# A nanobody against YggX

The target was the Fe(II) trafficking protein YggX from Myxococcota, possibly a single domain of it.

Target sequence: MNQARVVQCIKLGEELPGIPFQPLPTEFGKLLFEKVSMQAWQMWLRESPRLINTYRVDLQTAEGRAFLENQMKIFFGFEQGDMADTAWRPPEEG

Starting nanobody, numbered sequentially like the target: QVQLVESGGGLVQAGGSLRLSCAASGSNFIILDMGWYRQAPGKQREVVATSDYMGYTKYADSVKGRFTISRDNDKNTVDLQMNNLKPEDTADYYCRALVLLDSDDILPYWGQGTQVTVSS

Structure prediction before any mutation:
Amino acid sequence: MNQARVVQCIKLGEELPGIPFQPLPTEFGKLLFEKVSMQAWQMWLRESPRLINTYRVDLQTAEGRAFLENQMKIFFGFEQGDMADTAWRPPEEG
Amino acid sequence: QVQLVESGGGLVQAGGSLRLSCAASGSNFIILDMGWYRQAPGKQREVVATSDYMGYTKYADSVKGRFTISRDNDKNTVDLQMNNLKPEDTADYYCRALVLLDSDDILPYWGQGTQVTVSS
Repeated sequence: MNQARVVQCIKLGEELPGIPFQPLPTEFGKLLFEKVSMQAWQMWLRESPRLINTYRVDLQTAEGRAFLENQMKIFFGFEQGDMADTAWRPPEEG
Repeated sequence: QVQLVESGGGLVQAGGSLRLSCAASGSNFIILDMGWYRQAPGKQREVVATSDYMGYTKYADSVKGRFTISRDNDKNTVDLQMNNLKPEDTADYYCRALVLLDSDDILPYWGQGTQVTVSS
């Protein structure tokens, strides 16, 4: 990984290498590019499959994308809120 | 290391439909973007449709309204539903994925391609 530009990472609270490309084509993607380090982005990328699987997120729909985008904003600290619960729960029959 | 395998190509009459599928396999990787490209004889390879990490899609103007890209992150697959096919859609279709490896390298991977022939 080449060390290119650094950002003041909103998630990790320090200057770290930024994402080498704008990760989404949206205004939010621009914020990620400007304010989120590659390291924090990788943390999200490794966490998000759990959210997608747990909530059966359909990224083909606007609703599914909105859900995951909202979770992303909370994860990085752009918005206040609680992350969706991904913890396994025992069957109700018990 | 990541391998991409396409399927679903074939011969179809104009006006028909095909569904292409691409599956990524391997270990210790995260897929960022996936998409479909095509190359007709004597032409440069062109983008057909892409789906980024969040499922935002982009389509070539020539296929908008006829083709639909979809991703299944659980299976690491990307499909291309091709409706109302035309002879000019005849090409080799290639799956491409941009992948984050455990080494933190971000690299493109390509499949070997699948042929689509649309007869008039």

All structures and binding outcomes here were predicted by computation, and none was measured.

## CDR2 and the target's helices

Trial 1 combined Tyr53Lys and Gly55Glu. The binder's Tyr53 had rested against target Trp41, Trp44 and Leu45 and hydrogen-bonded to Trp44 and Ser48, while Gly55 had grazed target Leu59 and Arg65. The predicted effect of the pair was much weaker binding. No reliable bound arrangement emerged. Burying a charged lysine among nonpolar side chains was a plausible cost, though the glutamate may have contributed.

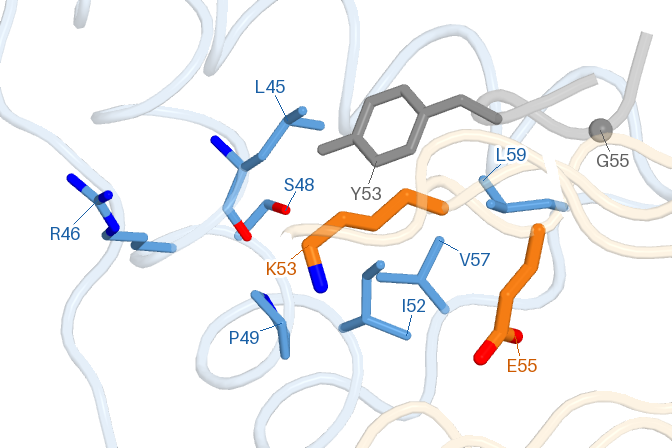
Tyr53Lys and Gly55Glu near target Leu45, Ser48 and Leu59, with old side chains in gray, new ones in orange and target residues in blue. Only one of the repeated predictions is pictured each time, with dashes for its possible hydrogen bonds; a bond that most other predictions lack is treated as absent in the text.

## Around target Gln42, Leu45 and Arg46

Trial 2 introduced Leu32Ile and Leu100Glu. Both binder leucines had touched target Leu45, and Leu100 also met Gln42. Judged against the running best, still the starting design, the variant's predicted hold was looser. Its placement was uncertain. Glutamate may have been a poor cover for Leu45, but its effect could not be separated from the isoleucine's.

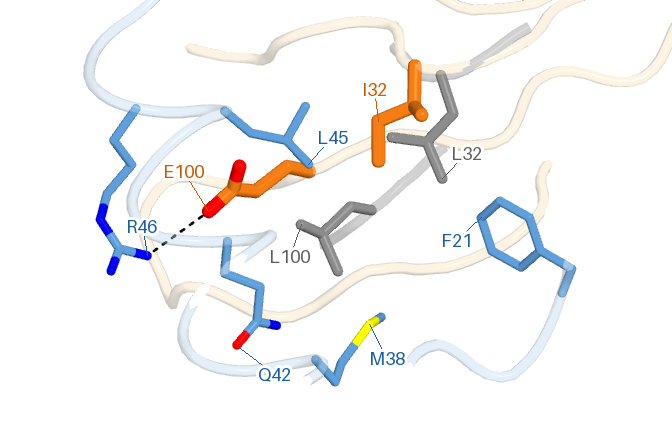
Leu32Ile and Leu100Glu beside target Gln42, Leu45 and Arg46.

Trial 3 made Asp104Trp, replacing an aspartate that hydrogen-bonded to target Gln42. The mutation appeared detrimental to predicted binding. The model could not place the variant with confidence, but a bulky indole would probably have been a poor substitute for a small polar partner.

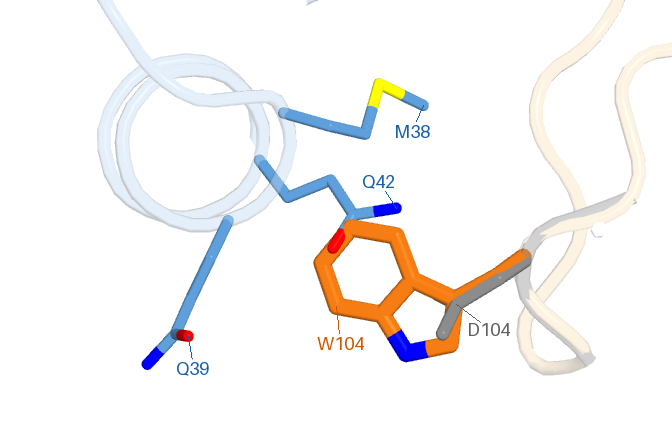
Asp104Trp, laid onto the earlier design's pose, with target Met38, Gln39 and Gln42.

## CDR2 and CDR3 contacts

Trial 4 paired Met54Phe with Asp102Arg. The binder's Met54 had nestled among target Leu24, Leu68, Glu69 and Met72, and Asp102 had formed a salt bridge with target Arg46. Once both mutations were in the sequence, the expected affinity was lower. No dependable complex was obtained. A rigid ring might have fitted worse than flexible methionine, or the new arginine might have repelled Arg46.

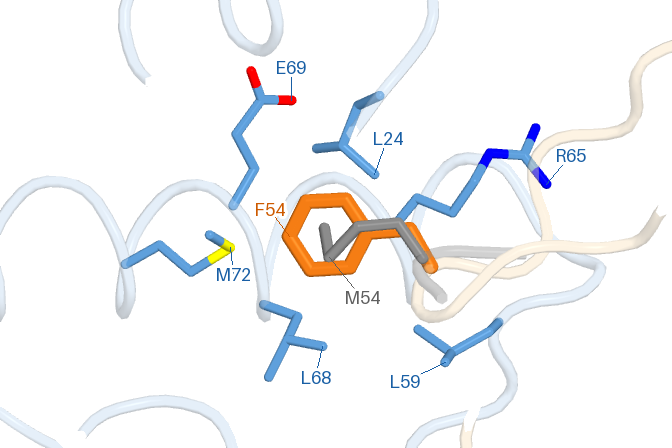
Met54Phe among target Leu24, Leu68, Glu69 and Met72.

Trial 5 made Gly55Tyr, at the glycine that only brushed target Leu59 and Arg65. In its presence, modelled binding appeared enhanced, and the variant became the running best. Tyr55 lay against target Leu59 and Gln60, and binder Arg71 gained a backbone hydrogen bond with Gln60. The ring probably covered loop surface that glycine had left bare.

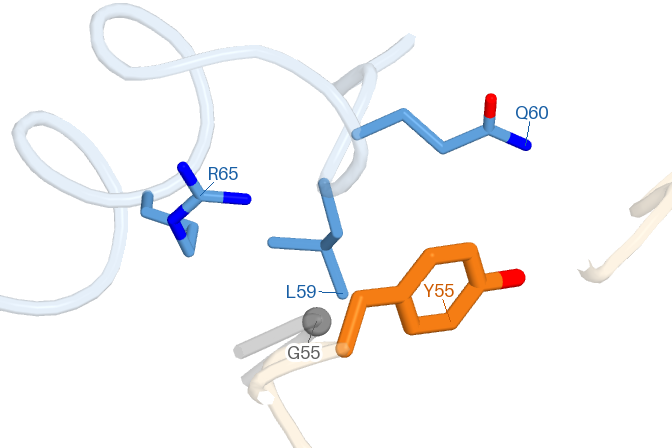
Gly55Tyr with target Leu59, Gln60 and Arg65.

Trial 6 added Leu100Phe and Leu101Asp. In the running best, Leu100 had leaned on target Arg46, and Leu101 had made a backbone hydrogen bond with that arginine. The predicted effect was stronger binding, and both mutations were carried forward. Phe100 spanned target Gln42, Leu45 and Arg46, whereas Asp101 made no consistent contact. Broader coverage of the helix was a reasonable explanation, although this trial did not isolate it.

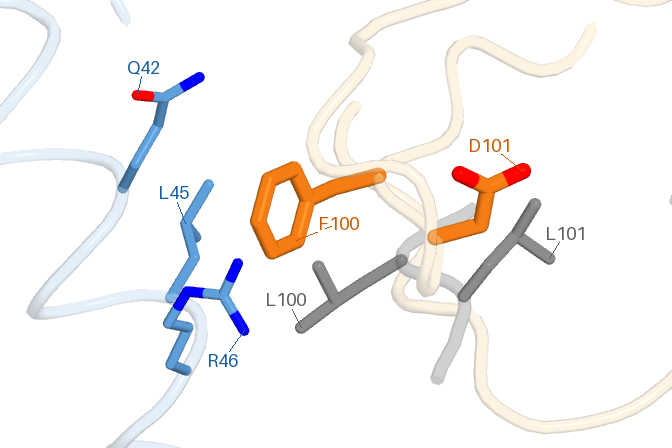
Leu100Phe and Leu101Asp facing target Gln42, Leu45 and Arg46.

## CDR1 near target Pro49

Trial 7 combined Ile30Asp and Asp33Ser. The binder's Ile30 had contacted target Leu45 and Pro49, while Asp33 had no lasting partner on the target. Judged against the running best, the variant's computed hold was firmer, and it took over with both mutations. Asp30 only skimmed Pro49, and Ser33 stayed off the target, so local contacts did not explain the gain.

CDR2 seemed instead to have settled differently. Binder Met54 gained contact with target Leu59 and a backbone hydrogen bond with Arg65. Binder Tyr53 reached target Leu24 but gave up its packing against Trp44 and its hydrogen bond to Ser48.

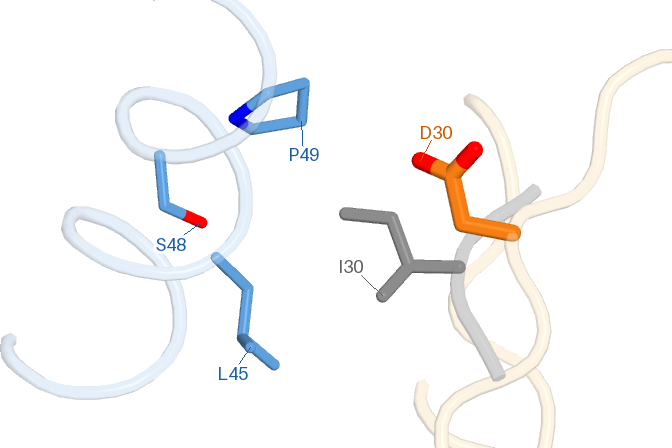
Ile30Asp near target Leu45, Ser48 and Pro49.

## The binder's aromatic contacts and their neighbors

Trial 8 tested Phe100Trp with Ile106Arg. Phe100 had covered target Gln42, Leu45 and Arg46, and Ile106 had sat against target Met38 and Leu45. The pair appeared severely detrimental to predicted binding. With no trustworthy pose, crowding by tryptophan and a charge on a nonpolar patch both remained possible causes.

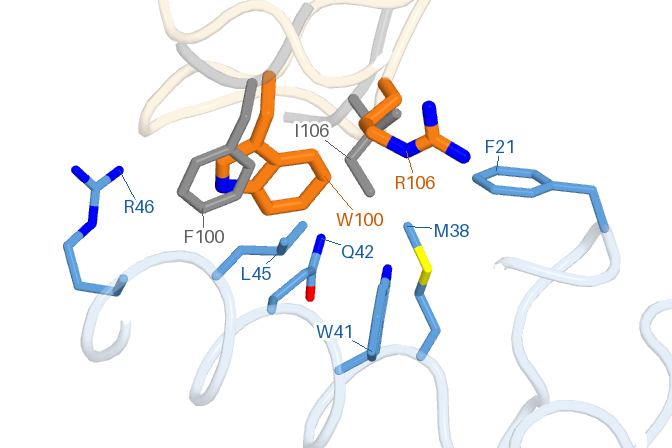
Phe100Trp and Ile106Arg, laid onto the earlier design's pose, near target Met38, Gln42, Leu45 and Arg46.

Trial 9 made Tyr53Phe and Phe100Leu. Tyr53 had touched target Leu24, Trp41 and Leu45 and hydrogen-bonded to Trp44, while Phe100 lay across the helix at target Leu45. Once both mutations were present, the expected affinity was far lower. The binding geometry was unresolved. The variant lacked both the hydroxyl at 53 and the ring at 100, and either loss could have mattered.

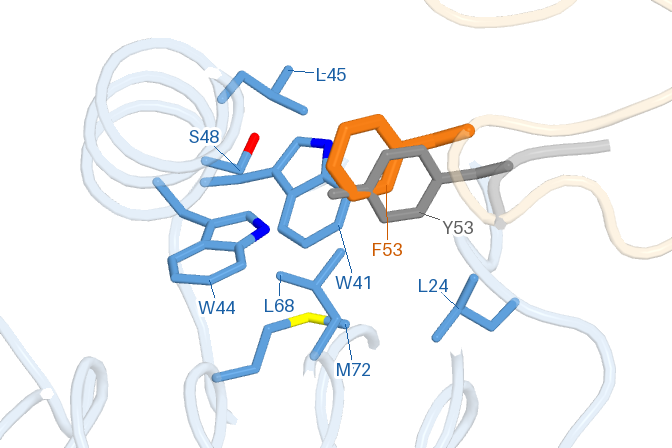
Tyr53Phe with target Leu24, Trp41, Trp44 and Leu45.

Trial 10 made Phe100Tyr alone, adding a hydroxyl to the ring that met target Gln42, Leu45 and Arg46. In its presence, modelled binding appeared greatly diminished. Tyr100 kept only Leu45. Backbone hydrogen bonds also vanished between binder Met54 and Tyr55 and target Arg65, and between binder Asp101 and target Arg46. The hydroxyl may have been hard to accommodate, shifting the whole binder.

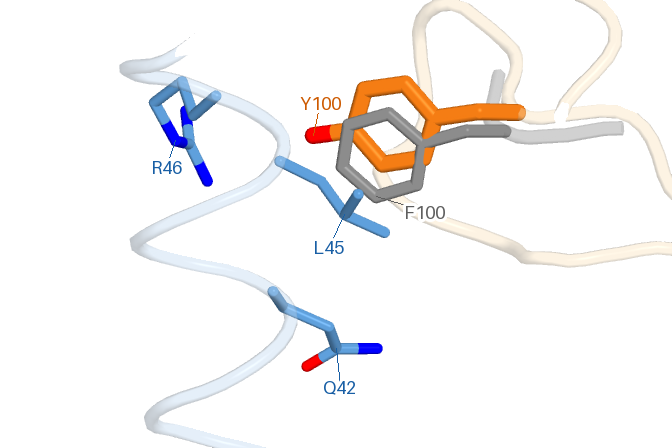
Phe100Tyr beside target Gln42, Leu45 and Arg46.

Trial 11 made Tyr56His, where the tyrosine had rested on target Leu24, Pro25, Thr26 and Arg65. The computed effect was much weaker binding. The variant found no convincing position on the target. Histidine's smaller, more polar ring probably could not cover this loop and the neighboring arginine as tyrosine had.

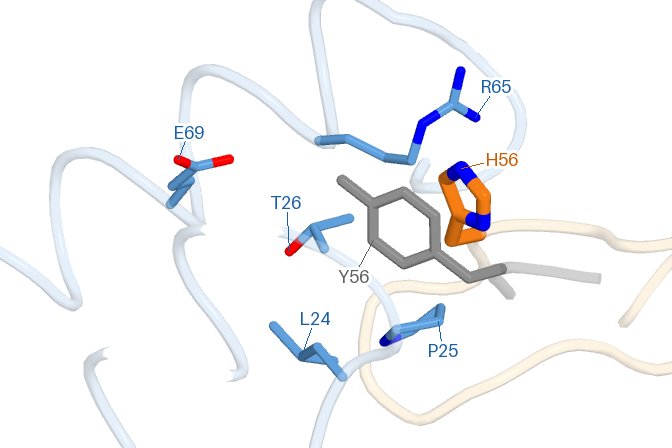
Tyr56His with target Leu24, Pro25, Thr26 and Arg65.

Trial 12 paired Tyr53Trp with Ile106Phe. Tyr53 had occupied the site lined by target Leu24, Trp41, Trp44 and Leu45, and Ile106 had met target Met38 and Leu45. Judged against the running best, the predicted hold was far looser. The pose was too uncertain to read, though either enlarged side chain might have upset a close fit.

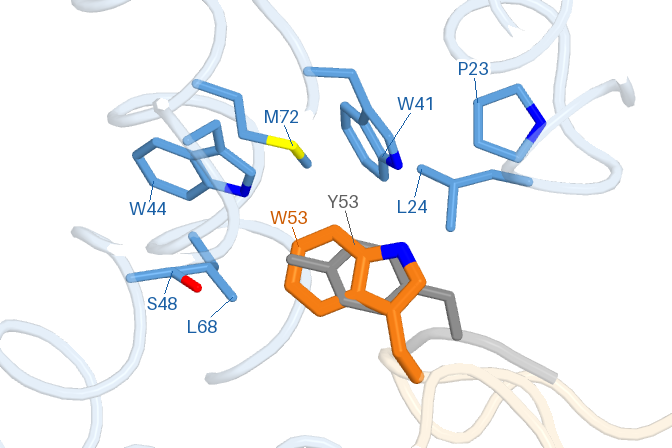
Tyr53Trp near target Leu24, Trp41, Trp44 and Met72.

## Target Leu59, Gln60 and the adjoining helices

Trial 13 combined Tyr53Leu and Tyr55Asp. Tyr53 had supplied packing and the hydrogen bond to target Trp44, while Tyr55 had covered target Leu59 and Gln60 and made a backbone hydrogen bond with Arg65. The pair appeared highly detrimental to computed binding. No credible complex resulted. Removing both rings probably stripped much of CDR2's contact surface.

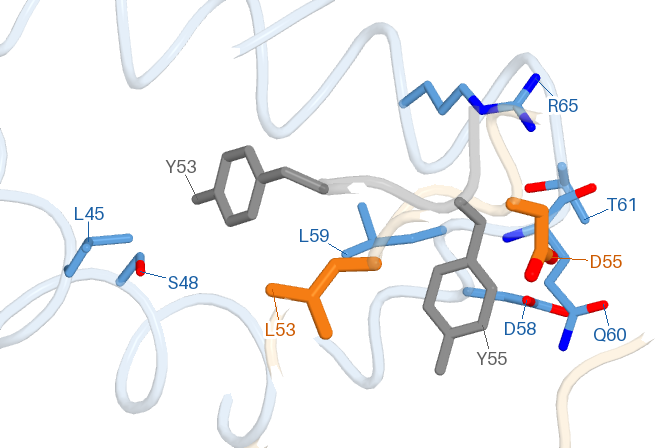
Tyr53Leu and Tyr55Asp, laid onto the earlier design's pose, with target Leu45, Leu59, Gln60 and Arg65.

Trial 14 introduced Tyr55Val and Leu98Trp. Tyr55 had lain on target Leu59 and Gln60, and Leu98 had scarcely reached target Phe21. Once both were replaced, the expected affinity was much lower. Val55 still met Leu59 and Gln60, and Trp98 contacted target Pro20 and Phe21. However, backbone hydrogen bonds were lost from binder Met54 and position 55 to target Arg65, and from binder Asp101 to target Arg46. Either mutation may have displaced the loops.

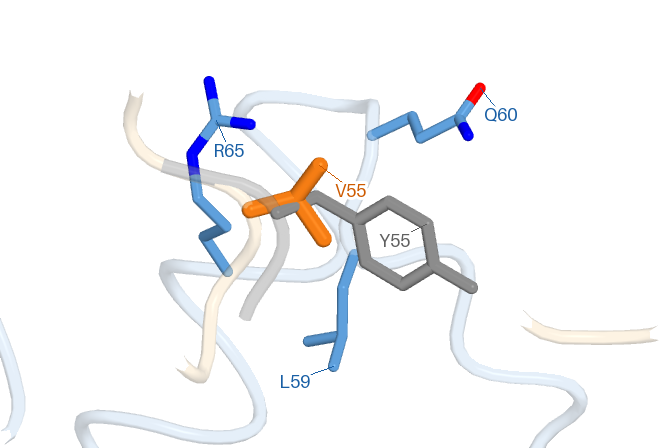
Tyr55Val with target Leu59, Gln60 and Arg65.

Trial 15 made Phe100Leu alone, removing the ring from target Gln42, Leu45 and Arg46. In its presence, modelled binding appeared sharply diminished. Leu100 touched only Leu45, probably offering too little surface to span the helix. This supported a role for phenylalanine in the gain of trial 6, and showed that this reversal could have sufficed for the loss in trial 9.

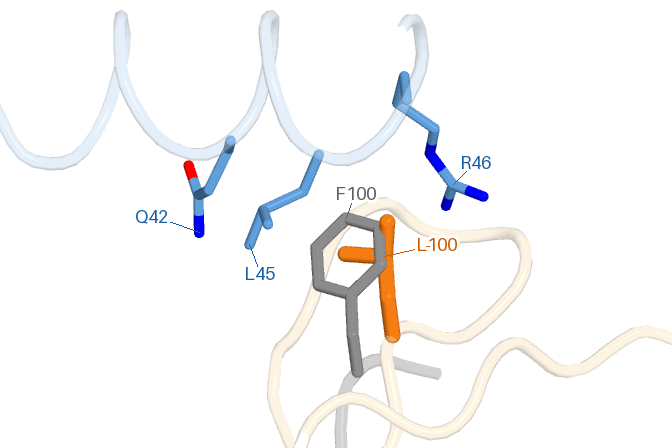
Phe100Leu facing target Gln42, Leu45 and Arg46.

Trial 16 made Met54Ile and Tyr55Leu. Met54 had reached among target Leu24, Leu59, Arg65, Leu68 and Met72, Tyr55 had covered target Leu59 and Gln60, and both had backbone hydrogen bonds with Arg65. The predicted effect was far weaker binding. The model settled on no reliable arrangement. Isoleucine's shorter, branched chain or the missing tyrosine ring could have been responsible.

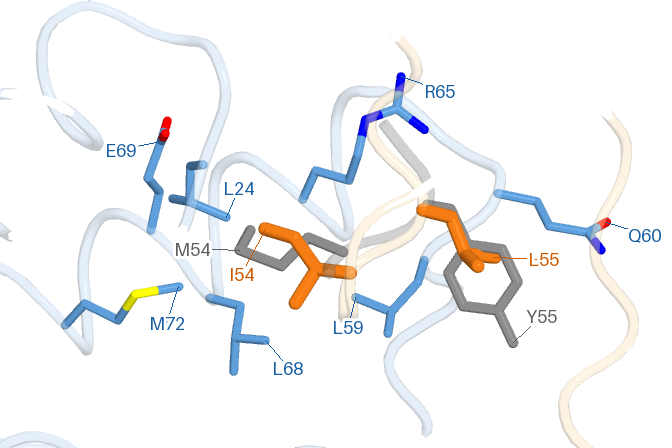
Met54Ile and Tyr55Leu near target Leu24, Leu59, Gln60, Arg65 and Met72.

## The site beside target Trp44

Trial 17 made Tyr53Trp alone, replacing the ring that touched target Leu24, Trp41 and Leu45 and hydrogen-bonded to Trp44. Judged against the running best, the predicted hold was much looser. Trp53 retained the packing partners and also pressed against target Trp44, Ser48, Leu68 and Met72, but the hydrogen bond was gone. Binder Met54 lost target Leu59, and binder Ile106 lost target Leu45. The wider contact apparently did not repay the missing bond and the disturbance elsewhere.

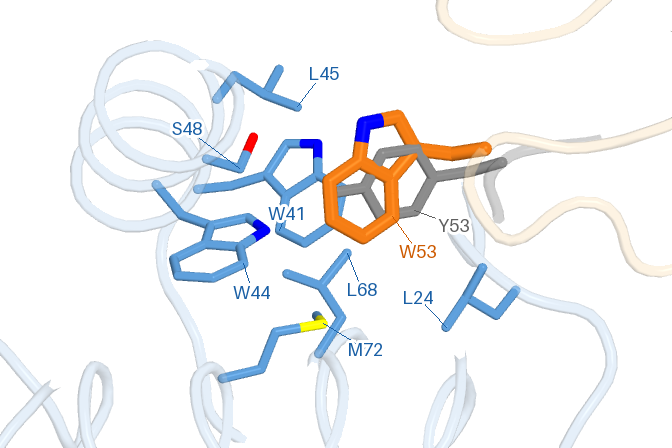
Tyr53Trp among target Leu24, Trp41, Trp44, Leu45, Leu68 and Met72.

Trial 18 made Tyr53Leu alone, at the same contact with target Leu24, Trp41, Trp44 and Leu45. The mutation appeared strongly detrimental to predicted binding. Its placement remained doubtful. Since both smaller and larger nonpolar replacements fared badly, the site probably depended on tyrosine's particular shape and hydroxyl.

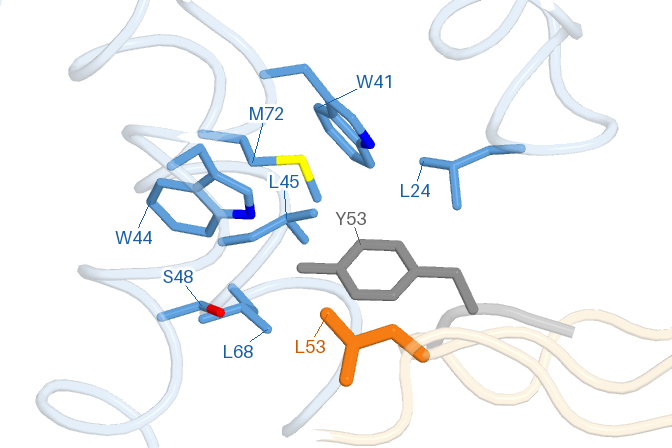
Tyr53Leu with target Leu24, Trp41, Trp44 and Leu45.

## The complex and the target's preferences

The overall best was the design from trial 7, carrying Ile30Asp, Asp33Ser, Gly55Tyr, Leu100Phe and Leu101Asp. It was predicted to bind far better than the start, with moderate confidence in the interface.

Final sequence: QVQLVESGGGLVQAGGSLRLSCAASGSNFDILSMGWYRQAPGKQREVVATSDYMYYTKYADSVKGRFTISRDNDKNTVDLQMNNLKPEDTADYYCRALVFDDSDDILPYWGQGTQVTVSS

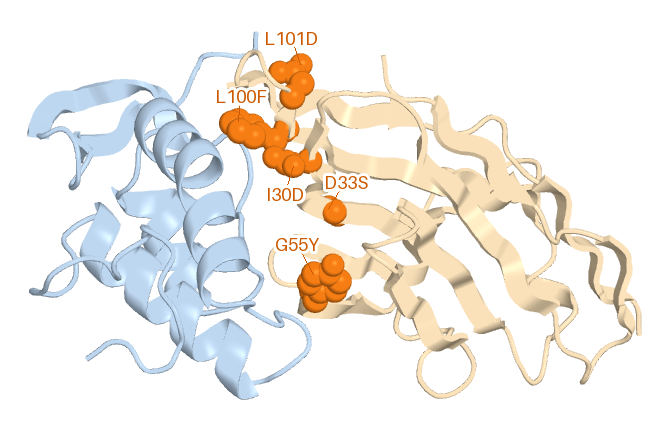
The whole final complex, with the target pale blue, the binder pale orange and side chains that differ from the start as orange spheres.

The predictions favored a closely fitted CDR2 and an aromatic contact from CDR3. Single mutations supported tyrosine at binder 53 beside target Trp41 and Trp44, tyrosine over glycine at 55 against target Leu59 and Gln60, and tyrosine over histidine at 56 on target Leu24 to Thr26. At binder 100, they favored phenylalanine across target Gln42, Leu45 and Arg46. A small acidic residue suited binder 104, which ended with a backbone hydrogen bond to target Gln42 and a salt bridge to Arg46.

Flexible methionine at binder 54 and aliphatic side chains at 32 and 106 completed the nonpolar contacts, though these positions were changed only in pairs. The predictions argued against tryptophan or leucine at 53, tyrosine or leucine at 100, and tryptophan at 104. More tentatively, they disfavored charges on the nonpolar patches, and extra packing that came with the loss of backbone hydrogen bonds to target Arg46 and Arg65.